# Designing a minibinder for a Bacillales group-specific protein

This site on a group-specific protein from Bacillales poses a double chemical problem. Its strands offer backbone groups that need hydrogen-bond partners, while nearby leucine and phenylalanine side chains present a greasy surface. An 87-residue minibinder has to accommodate both.

Target sequence: MLSSNKNGCDDNCPPRPLTENEQSLTFSNCVPVSGTSSTTGNIVFTADPEIDVTMIGSFESTNGVGFNALIVFNSRPSMNLNVPPVDSATFIFNDIREIALFSLVGGQEYTGIFKYKVSFTFEA

Starting binder: GILIDKYRVIPKEEKTEDGIKETIILESDDPKKKPLTLTFKMKKTSDGLRYTLKLYNSKGKLLLKTKSSSKSKKQSQKVELKNFVAN

Predicted starting complex, target first:
């Protein structure tokens, strides 16, 4: 038998058992966001670097000014997510440390909606 | 208080000089699970509202924070606590 797909993460990644002092939580939120700077990040989400946050999230631009969401991870390079005017972007990431928003046009105010659902394990 | 599926929500409100802070204790029906603390702080500014939500473990360590801002005083931030997963 040739090598199978058994090395795929889905096939070999059962949920890790929690230790006695660990708990798990799933949490949802929906908030308005806004800002004007294209160079100073508007930090809208922060997580303790010791937890591994998995987020299903979306940004929706609600006016004629779009924005970028810089997603900062604990252990890998940051990722930029472009949210064009009156448009949206959806994502699923783990290992999130921080999310900051930047106007696409400096000095012009973007407005939007940030929806997310997070899951993580933490020391109780 | 507010009751969320599988968790008991025990609100404790505190007023501060610069706004309103609400503390919500989240308790699981599972006696092996320790409570969480969710704080919600609203500060009225000259042209809008600022919201900060923080979640703490039972030892007071900050786990996550969300910051929101709105220019409209008629817009409100709602914290929707759904589907606490007991593990």

All structures here are computed, so every effect on binding is a prediction rather than a measurement. Each variant is made from the running best, initially the starting binder, and compared with it. Replaced residues always belong to the binder, and the partners they touch belong to the target.

## 1. Leu36 and Lys71

Problem: Leu36 rests on target Leu25 and Phe122, and Lys71 forms a salt bridge with Glu109. What happens with tyrosine in place of Leu36 and alanine in place of Lys71?

Solution: Predicted binding is much weaker, and the variant is dropped. No reliable pose emerges. Alanine cannot form the salt bridge and tyrosine may crowd the hydrophobic patch, but their effects cannot be separated.

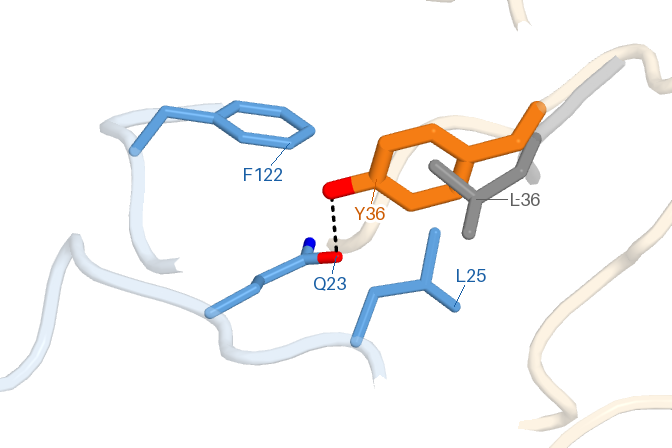
Tyrosine in place of Leu36 near target Gln23, Leu25 and Phe122, with the old side chain gray, the new one orange and target residues blue. In every panel, a dashed line is a polar contact in that particular model; the description keeps to bonds found in a majority of the models.

## 2. Asn57 and Leu63

Problem: Asn57 touches target Phe122 and Ala124 and hydrogen-bonds to the Glu123 backbone. Leu63 touches Phe122 and pairs backbones with Asp48. How do glutamine in place of Asn57 and phenylalanine in place of Leu63 fare?

Solution: They give much weaker predicted binding, so the starting binder stays. The pose is too uncertain to assign contacts, though two larger side chains may fit poorly around Phe122.

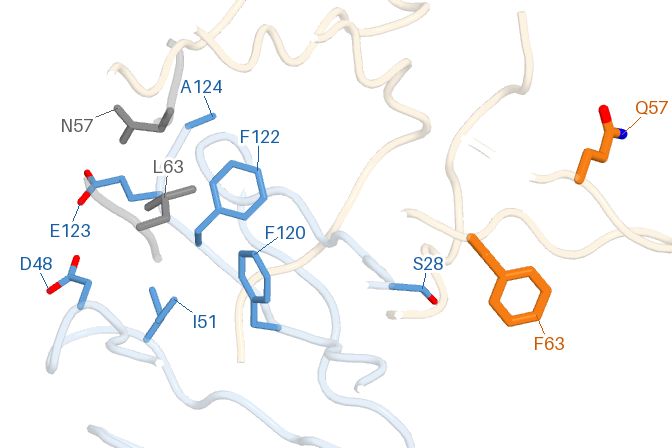
Phe63 and Gln57 overlaid on the earlier pose, near target Asp48, Phe122 and Glu123.

## 3. Leu53, Asn57 and Glu80

Problem: Leu53 lies against target Phe27, Asn57 contacts Phe122 through Ala124, and Glu80 grazes Ser28 and Asn29. What follows from isoleucine in place of Leu53, leucine in place of Asn57 and tryptophan in place of Glu80?

Solution: Predicted binding is weaker, and nothing is kept. Trp80 reaches Val31 and Pro32, but Ile53 leaves Phe27 and Leu57 retains only Phe122. The lost packing and hydrogen bond may outweigh the gains.

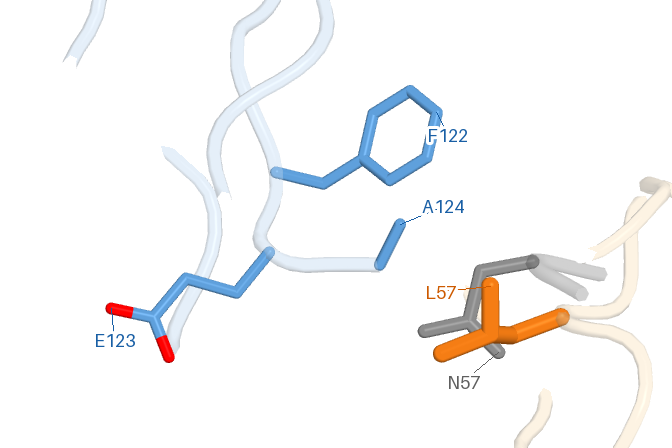
Leucine in place of Asn57 beside target Phe122, Glu123 and Ala124.

## 4. Leu55 and Val85

Problem: Leu55 only brushes target Leu25 and Phe120, as Val85 does Ser24. What do phenylalanine in place of Leu55 and serine in place of Val85 do?

Solution: Predicted binding is stronger, making this the running best. From strand 4, Phe55 meets Leu25, Phe27 and Phe120, while Ser85 pairs backbones with Thr26. The ring plausibly fills hydrophobic space that leucine left open, though either replacement could contribute.

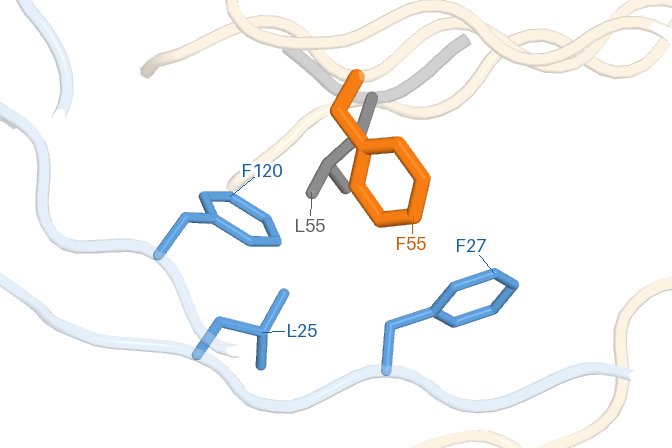
Phenylalanine in place of Leu55 among target Leu25, Phe27 and Phe120.

## 5. Lys67 and Glu80

Problem: Lys67 pairs backbones with target Val44, and Glu80 has no lasting contact. What comes of valine in place of Lys67 and isoleucine in place of Glu80?

Solution: The variant is set aside with weaker predicted binding. Val67 keeps the pairing and Ile80 finds no partner. Binder Asn83 loses its Phe27 contact and a hydrogen bond to Ser28, suggesting an indirect effect.

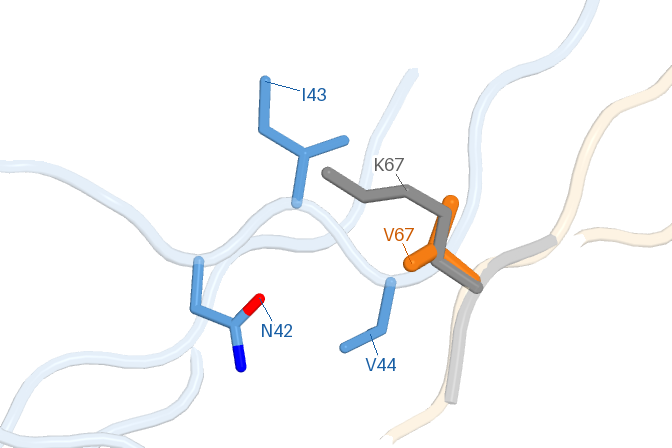
Valine in place of Lys67 alongside target Asn42, Ile43 and Val44.

## 6. Leu64 and Asn83

Problem: Leu64 sits against target Phe45, Ala47 and Phe120, while Asn83 touches Phe27 and hydrogen-bonds to Ser28. What about alanine in place of Leu64 and serine in place of Asn83?

Solution: Predicted binding weakens, and the running best stands. The pose shifts and Ser83 disengages. Ala64 has the same neighbors, but its lone methyl group probably covers them less well.

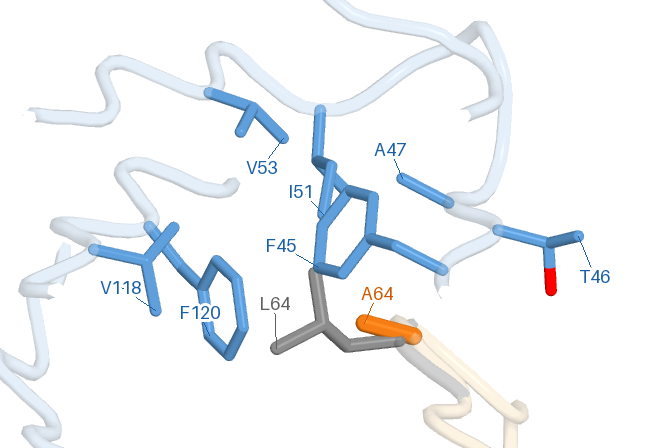
Alanine in place of Leu64 near target Phe45, Ala47 and Phe120.

## 7. Gln77, Val79 and Lys82

Problem: Gln77 touches target Val31, while Val79 and Lys82, on strand 6, lack steady partners. What results from alanine in place of Gln77, phenylalanine in place of Val79 and leucine in place of Lys82?

Solution: Stronger predicted binding carries all three forward. In a shifted pose, Phe79 lies on Phe27 and Asn29, while Leu82 pairs backbones with Thr26 and touches Phe27 and Lys117. Ala77 makes only glancing contacts. Hydrophobic cover for Phe27 probably helps, as may removing a positive charge near Lys117.

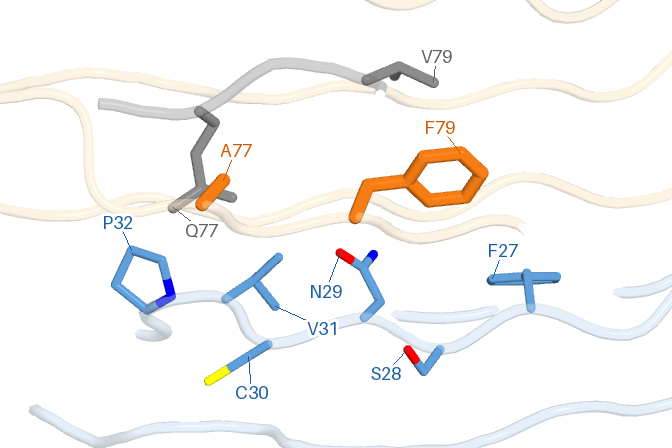
Ala77 and Phe79 near target Phe27, Asn29 and Val31.

## 8. Phe55, Leu81 and Phe84

Problem: All three touch target Leu25. Phe55 also meets Phe27 and Phe120, and Phe84 meets Gln23 and Phe122. How do alanine in place of Phe55, arginine in place of Leu81 and leucine in place of Phe84 fare?

Solution: Predicted binding is far weaker, and none is kept. Ala55 scarcely reaches Phe120, Arg81 merely skims Ser28, and Leu84 holds only Leu25. Thinning this hydrophobic cluster is the likely cost.

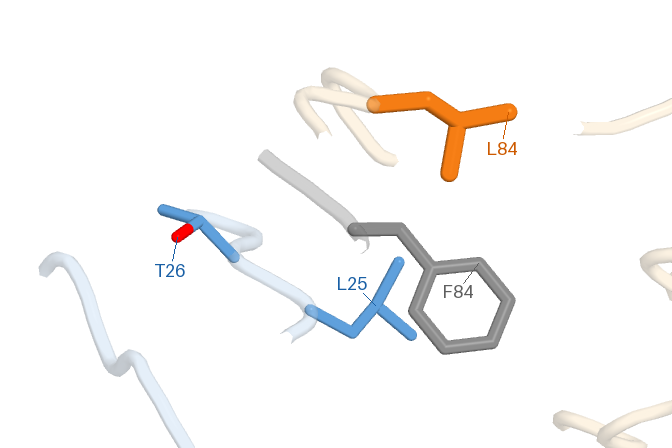
Leucine in place of Phe84 near target Leu25 and Thr26, with the old binder overlaid on the new pose.

## 9. Asp47 and Lys67

Problem: Binder Asp47 sits in a loop without a steady partner, and Lys67 pairs with target Val44. What happens with lysine in place of Asp47 and valine in place of Lys67?

Solution: Both are dropped, as predicted binding is weaker. Lys47 stays unengaged and Val67 keeps the pairing. Elsewhere, binder Leu36 and Tyr51 lose their respective contacts with Leu25 and Pro32. Contacts at the replaced positions do not explain the result.

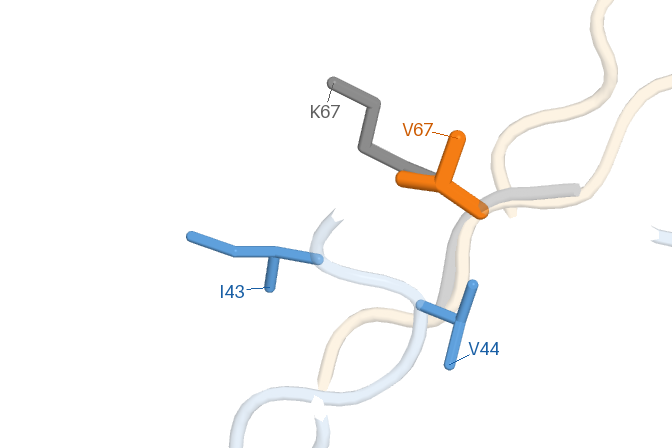
Valine in place of Lys67 beside target Ile43 and Val44.

## 10. Thr66, Lys67 and Glu80

Problem: Thr66 touches target Phe45, Lys67 pairs with Val44, and Glu80 now pairs backbones with Ser28. What follows from asparagine in place of Thr66, valine in place of Lys67 and isoleucine in place of Glu80?

Solution: Predicted binding is weaker, leaving the running best unchanged. Asn66 hydrogen-bonds to Asn29, Tyr116 and Val44, but the pose shifts. Ile80 loses the Ser28 pairing and binder Lys78 loses its pairing with Cys30, so loosening strand 6 may outweigh the new bonds.

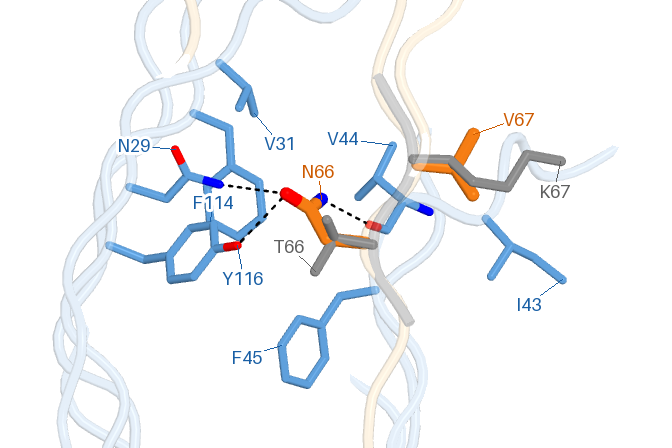
Asn66 and Val67 near target Asn29, Val44 and Tyr116.

## 11. Leu64, Asn83 and Phe84

Problem: Leu64 contacts target Phe27, Phe45 and Phe120, Asn83 pairs backbones with Thr26, and Phe84 touches Gln23, Leu25 and Phe122. What about isoleucine in place of both Leu64 and Phe84, with serine in place of Asn83?

Solution: This becomes the running best, with stronger predicted binding. Ile64 trades Phe27 for Ile51, Ser83 keeps the pairing, and Ile84 touches only Leu25. Binder Phe55 now reaches Phe122, suggesting that the hydrophobic cluster settles into a better fit.

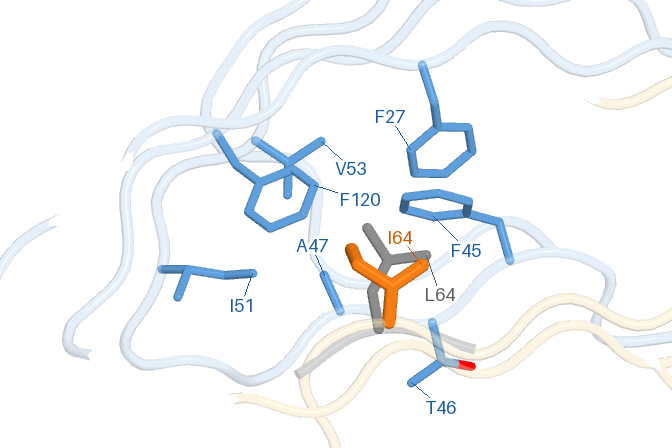
Isoleucine in place of Leu64 among target Phe45, Ile51 and Phe120.

## 12. Lys71, Phe79 and Leu82

Problem: Lys71 forms a salt bridge with target Glu109, Phe79 covers Phe27, and Leu82 engages Thr26, Phe27 and Lys117. What comes of aspartate in place of Lys71, valine in place of Phe79 and lysine in place of Leu82?

Solution: Much weaker predicted binding rules the variant out. The pose shifts and all three positions disengage. Besides the lost packing, like charges may repel near Glu109 and Lys117.

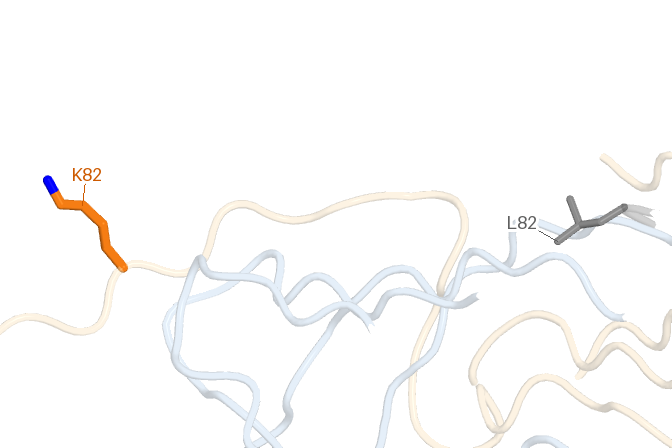
Lysine in place of Leu82, with the old binder overlaid on the new pose and no target residue close enough to draw.

## 13. Phe55 and Phe79

Problem: Phe55 contacts target Leu25, Phe120 and Phe122, and Phe79 contacts Phe27. How do leucine in place of Phe55 and valine in place of Phe79 fare?

Solution: Predicted binding is much weaker, so both rings stay. Leu55 only grazes Leu25 and Phe120, and Val79 hardly reaches Asn29. Both remain hydrophobic, which suggests that size and shape matter too.

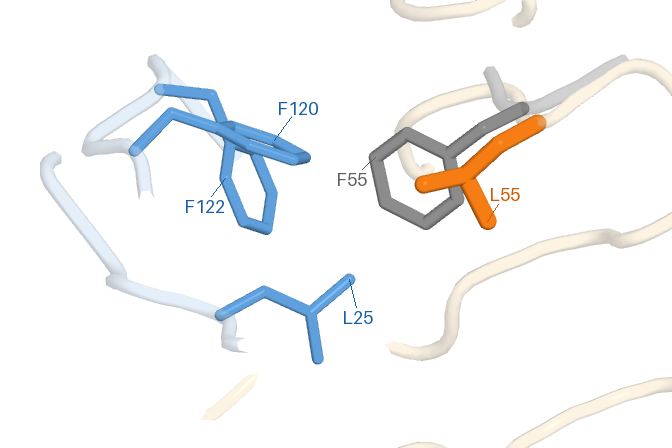
Leucine in place of Phe55 near target Leu25, Phe120 and Phe122.

## 14. Lys67, Glu80 and Ala86

Problem: Lys67 pairs with target Val44, Glu80 pairs with Ser28, and Ala86 touches Gln23. What results from isoleucine in place of Lys67, glycine in place of Glu80 and phenylalanine in place of Ala86?

Solution: The variant is discarded with far weaker predicted binding. Ile67 stays paired and Phe86 finds Leu25, but the pose shifts and the pairings with Ser28 and Cys30 disappear. Flexible glycine may destabilize strand 6.

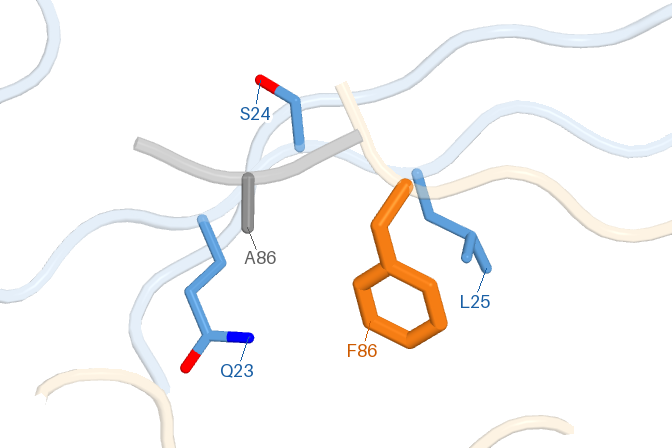
Phenylalanine in place of Ala86 near target Gln23, Ser24 and Leu25, with the old binder overlaid on the new pose.

## 15. Phe55 and Ile84

Problem: Both touch target Leu25, and Phe55 also meets Phe120 and Phe122. What happens with leucine in place of Phe55 and alanine in place of Ile84?

Solution: Predicted binding is much weaker, and neither is kept. Leu55 holds Leu25 and Phe120 but misses Phe122, while Ala84 just brushes Ser24 and Leu25. The smaller pair probably leaves the patch underfilled.

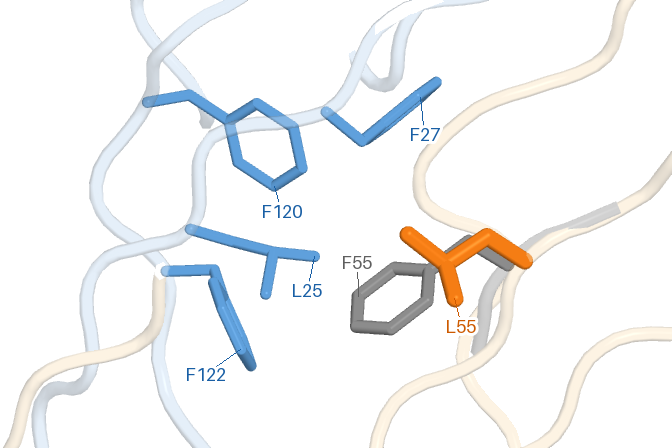
Leucine in place of Phe55 with target Leu25, Phe27, Phe120 and Phe122.

## 16. Leu26, Ser76 and Ser85

Problem: Binder Leu26 grazes target Leu25, Ser76 skims Cys30 and Pro32, and Ser85 now pairs backbones with Ser24. What about isoleucine in place of Leu26, aspartate in place of Ser76 and proline in place of Ser85?

Solution: The running best holds, because predicted binding is weaker. Ile26 changes little and Asp76 settles on Pro32. Pro85 touches Ser24 without pairing, plausibly because proline has no backbone NH to donate.

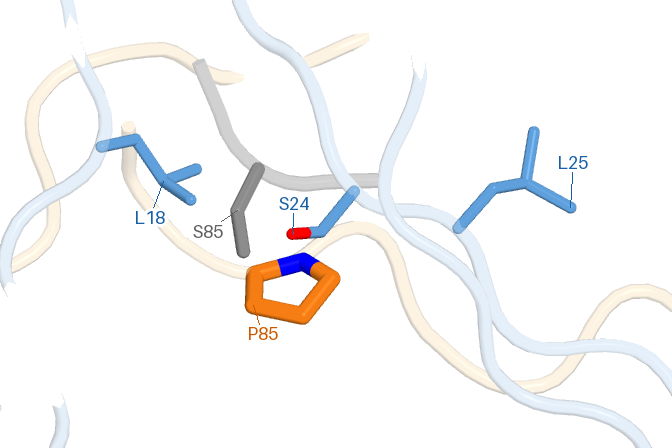
Proline in place of Ser85 near target Leu18, Ser24 and Leu25.

## 17. Lys61, Ile84 and Ser85

Problem: Lys61 forms a salt bridge with target Asp48, Ile84 touches Leu25, and Ser85 pairs with Ser24. What follows from arginine in place of both Lys61 and Ser85, with leucine in place of Ile84?

Solution: Predicted binding is weaker, and the replacements are dropped. The old contacts survive, Arg61 adds a salt bridge with Glu50, and Arg85 reaches Pro15 and Leu18. These contacts leave the decline unexplained.

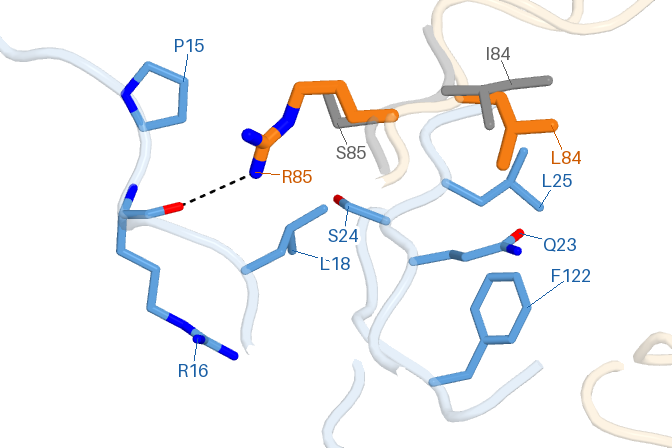
Arg85 and Leu84 near target Pro15, Leu18, Ser24 and Leu25.

## 18. Lys33 and Thr66

Problem: Binder Lys33 brushes target Gln23, and Thr66 rests on Phe45. What do arginine in place of Lys33 and asparagine in place of Thr66 do?

Solution: Predicted binding is stronger, and both join the running best. Arg33 remains marginal, while Asn66 hydrogen-bonds to Asn29, Tyr116 and the Val44 backbone. Its amide, both donor and acceptor, is the likelier contributor, though it is never tested alone. The same bonds form in variant 10, casting suspicion on the other replacements there.

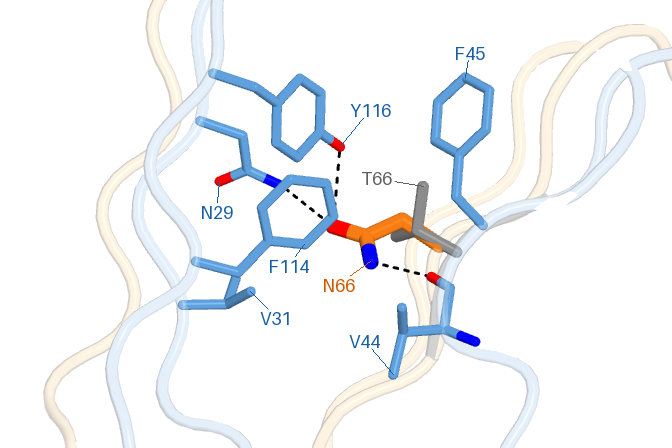
Asparagine in place of Thr66 among target Asn29, Val44 and Tyr116.

## 19. Asp5, Glu80 and Ala86

Problem: Asp5 has no steady partner, Glu80 pairs with target Ser28, and Ala86 skims Leu18, Glu22 and Gln23. How do glycine in place of Asp5, isoleucine in place of Glu80 and glutamate in place of Ala86 fare?

Solution: Predicted binding is far weaker, and none is kept. Gly5 stays unengaged, Ile80 loses the Ser28 pairing, which passes to binder Ser83, and Glu86 lies against Leu25. Altered strand pairing and a charge on the hydrophobic patch are plausible causes.

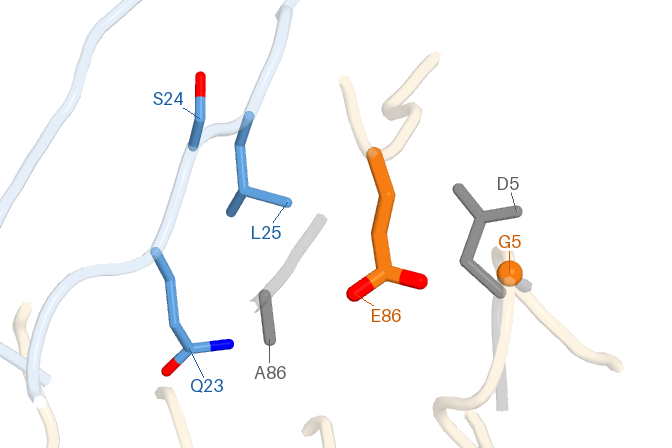
Glu86 and Gly5 with target Gln23, Ser24 and Leu25, the old binder overlaid on the new pose.

## The resulting design

Variant 18 is the overall best, with much stronger predicted binding than the start and a confidently modeled interface. It combines the replacements from variants 4, 7, 11 and 18.

Final binder: GILIDKYRVIPKEEKTEDGIKETIILESDDPKRKPLTLTFKMKKTSDGLRYTLKFYNSKGKLLIKNKSSSKSKKQSAKFELLSISAN

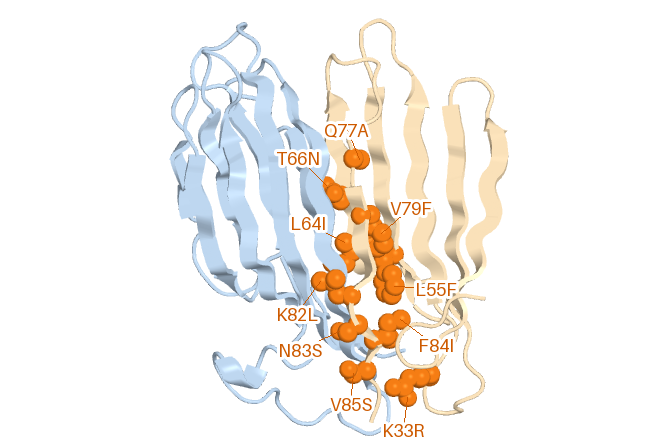
The whole final complex, with the target pale blue, the binder pale orange and side chains that differ from the start as orange spheres.

## What this target wants

The predictions favor two binder strands paired with the target's backbone: strand 5 with Val44, Thr46, Asp48 and Pro32 through Ser34, and strand 6 with Ser24, Thr26, Ser28 and Cys30. They also favor thorough cover of target Leu25, Phe27, Phe45, Phe120 and Phe122, using phenylalanine at binder positions 55 and 79 and branched hydrophobic side chains at 64, 82 and 84.

Polar side chains suit positions with polar partners. Binder Asn66 links target Asn29 and Tyr116, Lys61 faces Asp48 and Glu50, and Lys71 faces Glu109.

The predictions disfavor shrinking the two rings, putting charge against target Leu25, and placing glycine or proline in strand 6. Every variant that replaces binder Lys67 or Glu80 also has weaker predicted binding, although both contact the target mainly through their backbones. Because replacements always come in groups, each single-position preference remains an inference.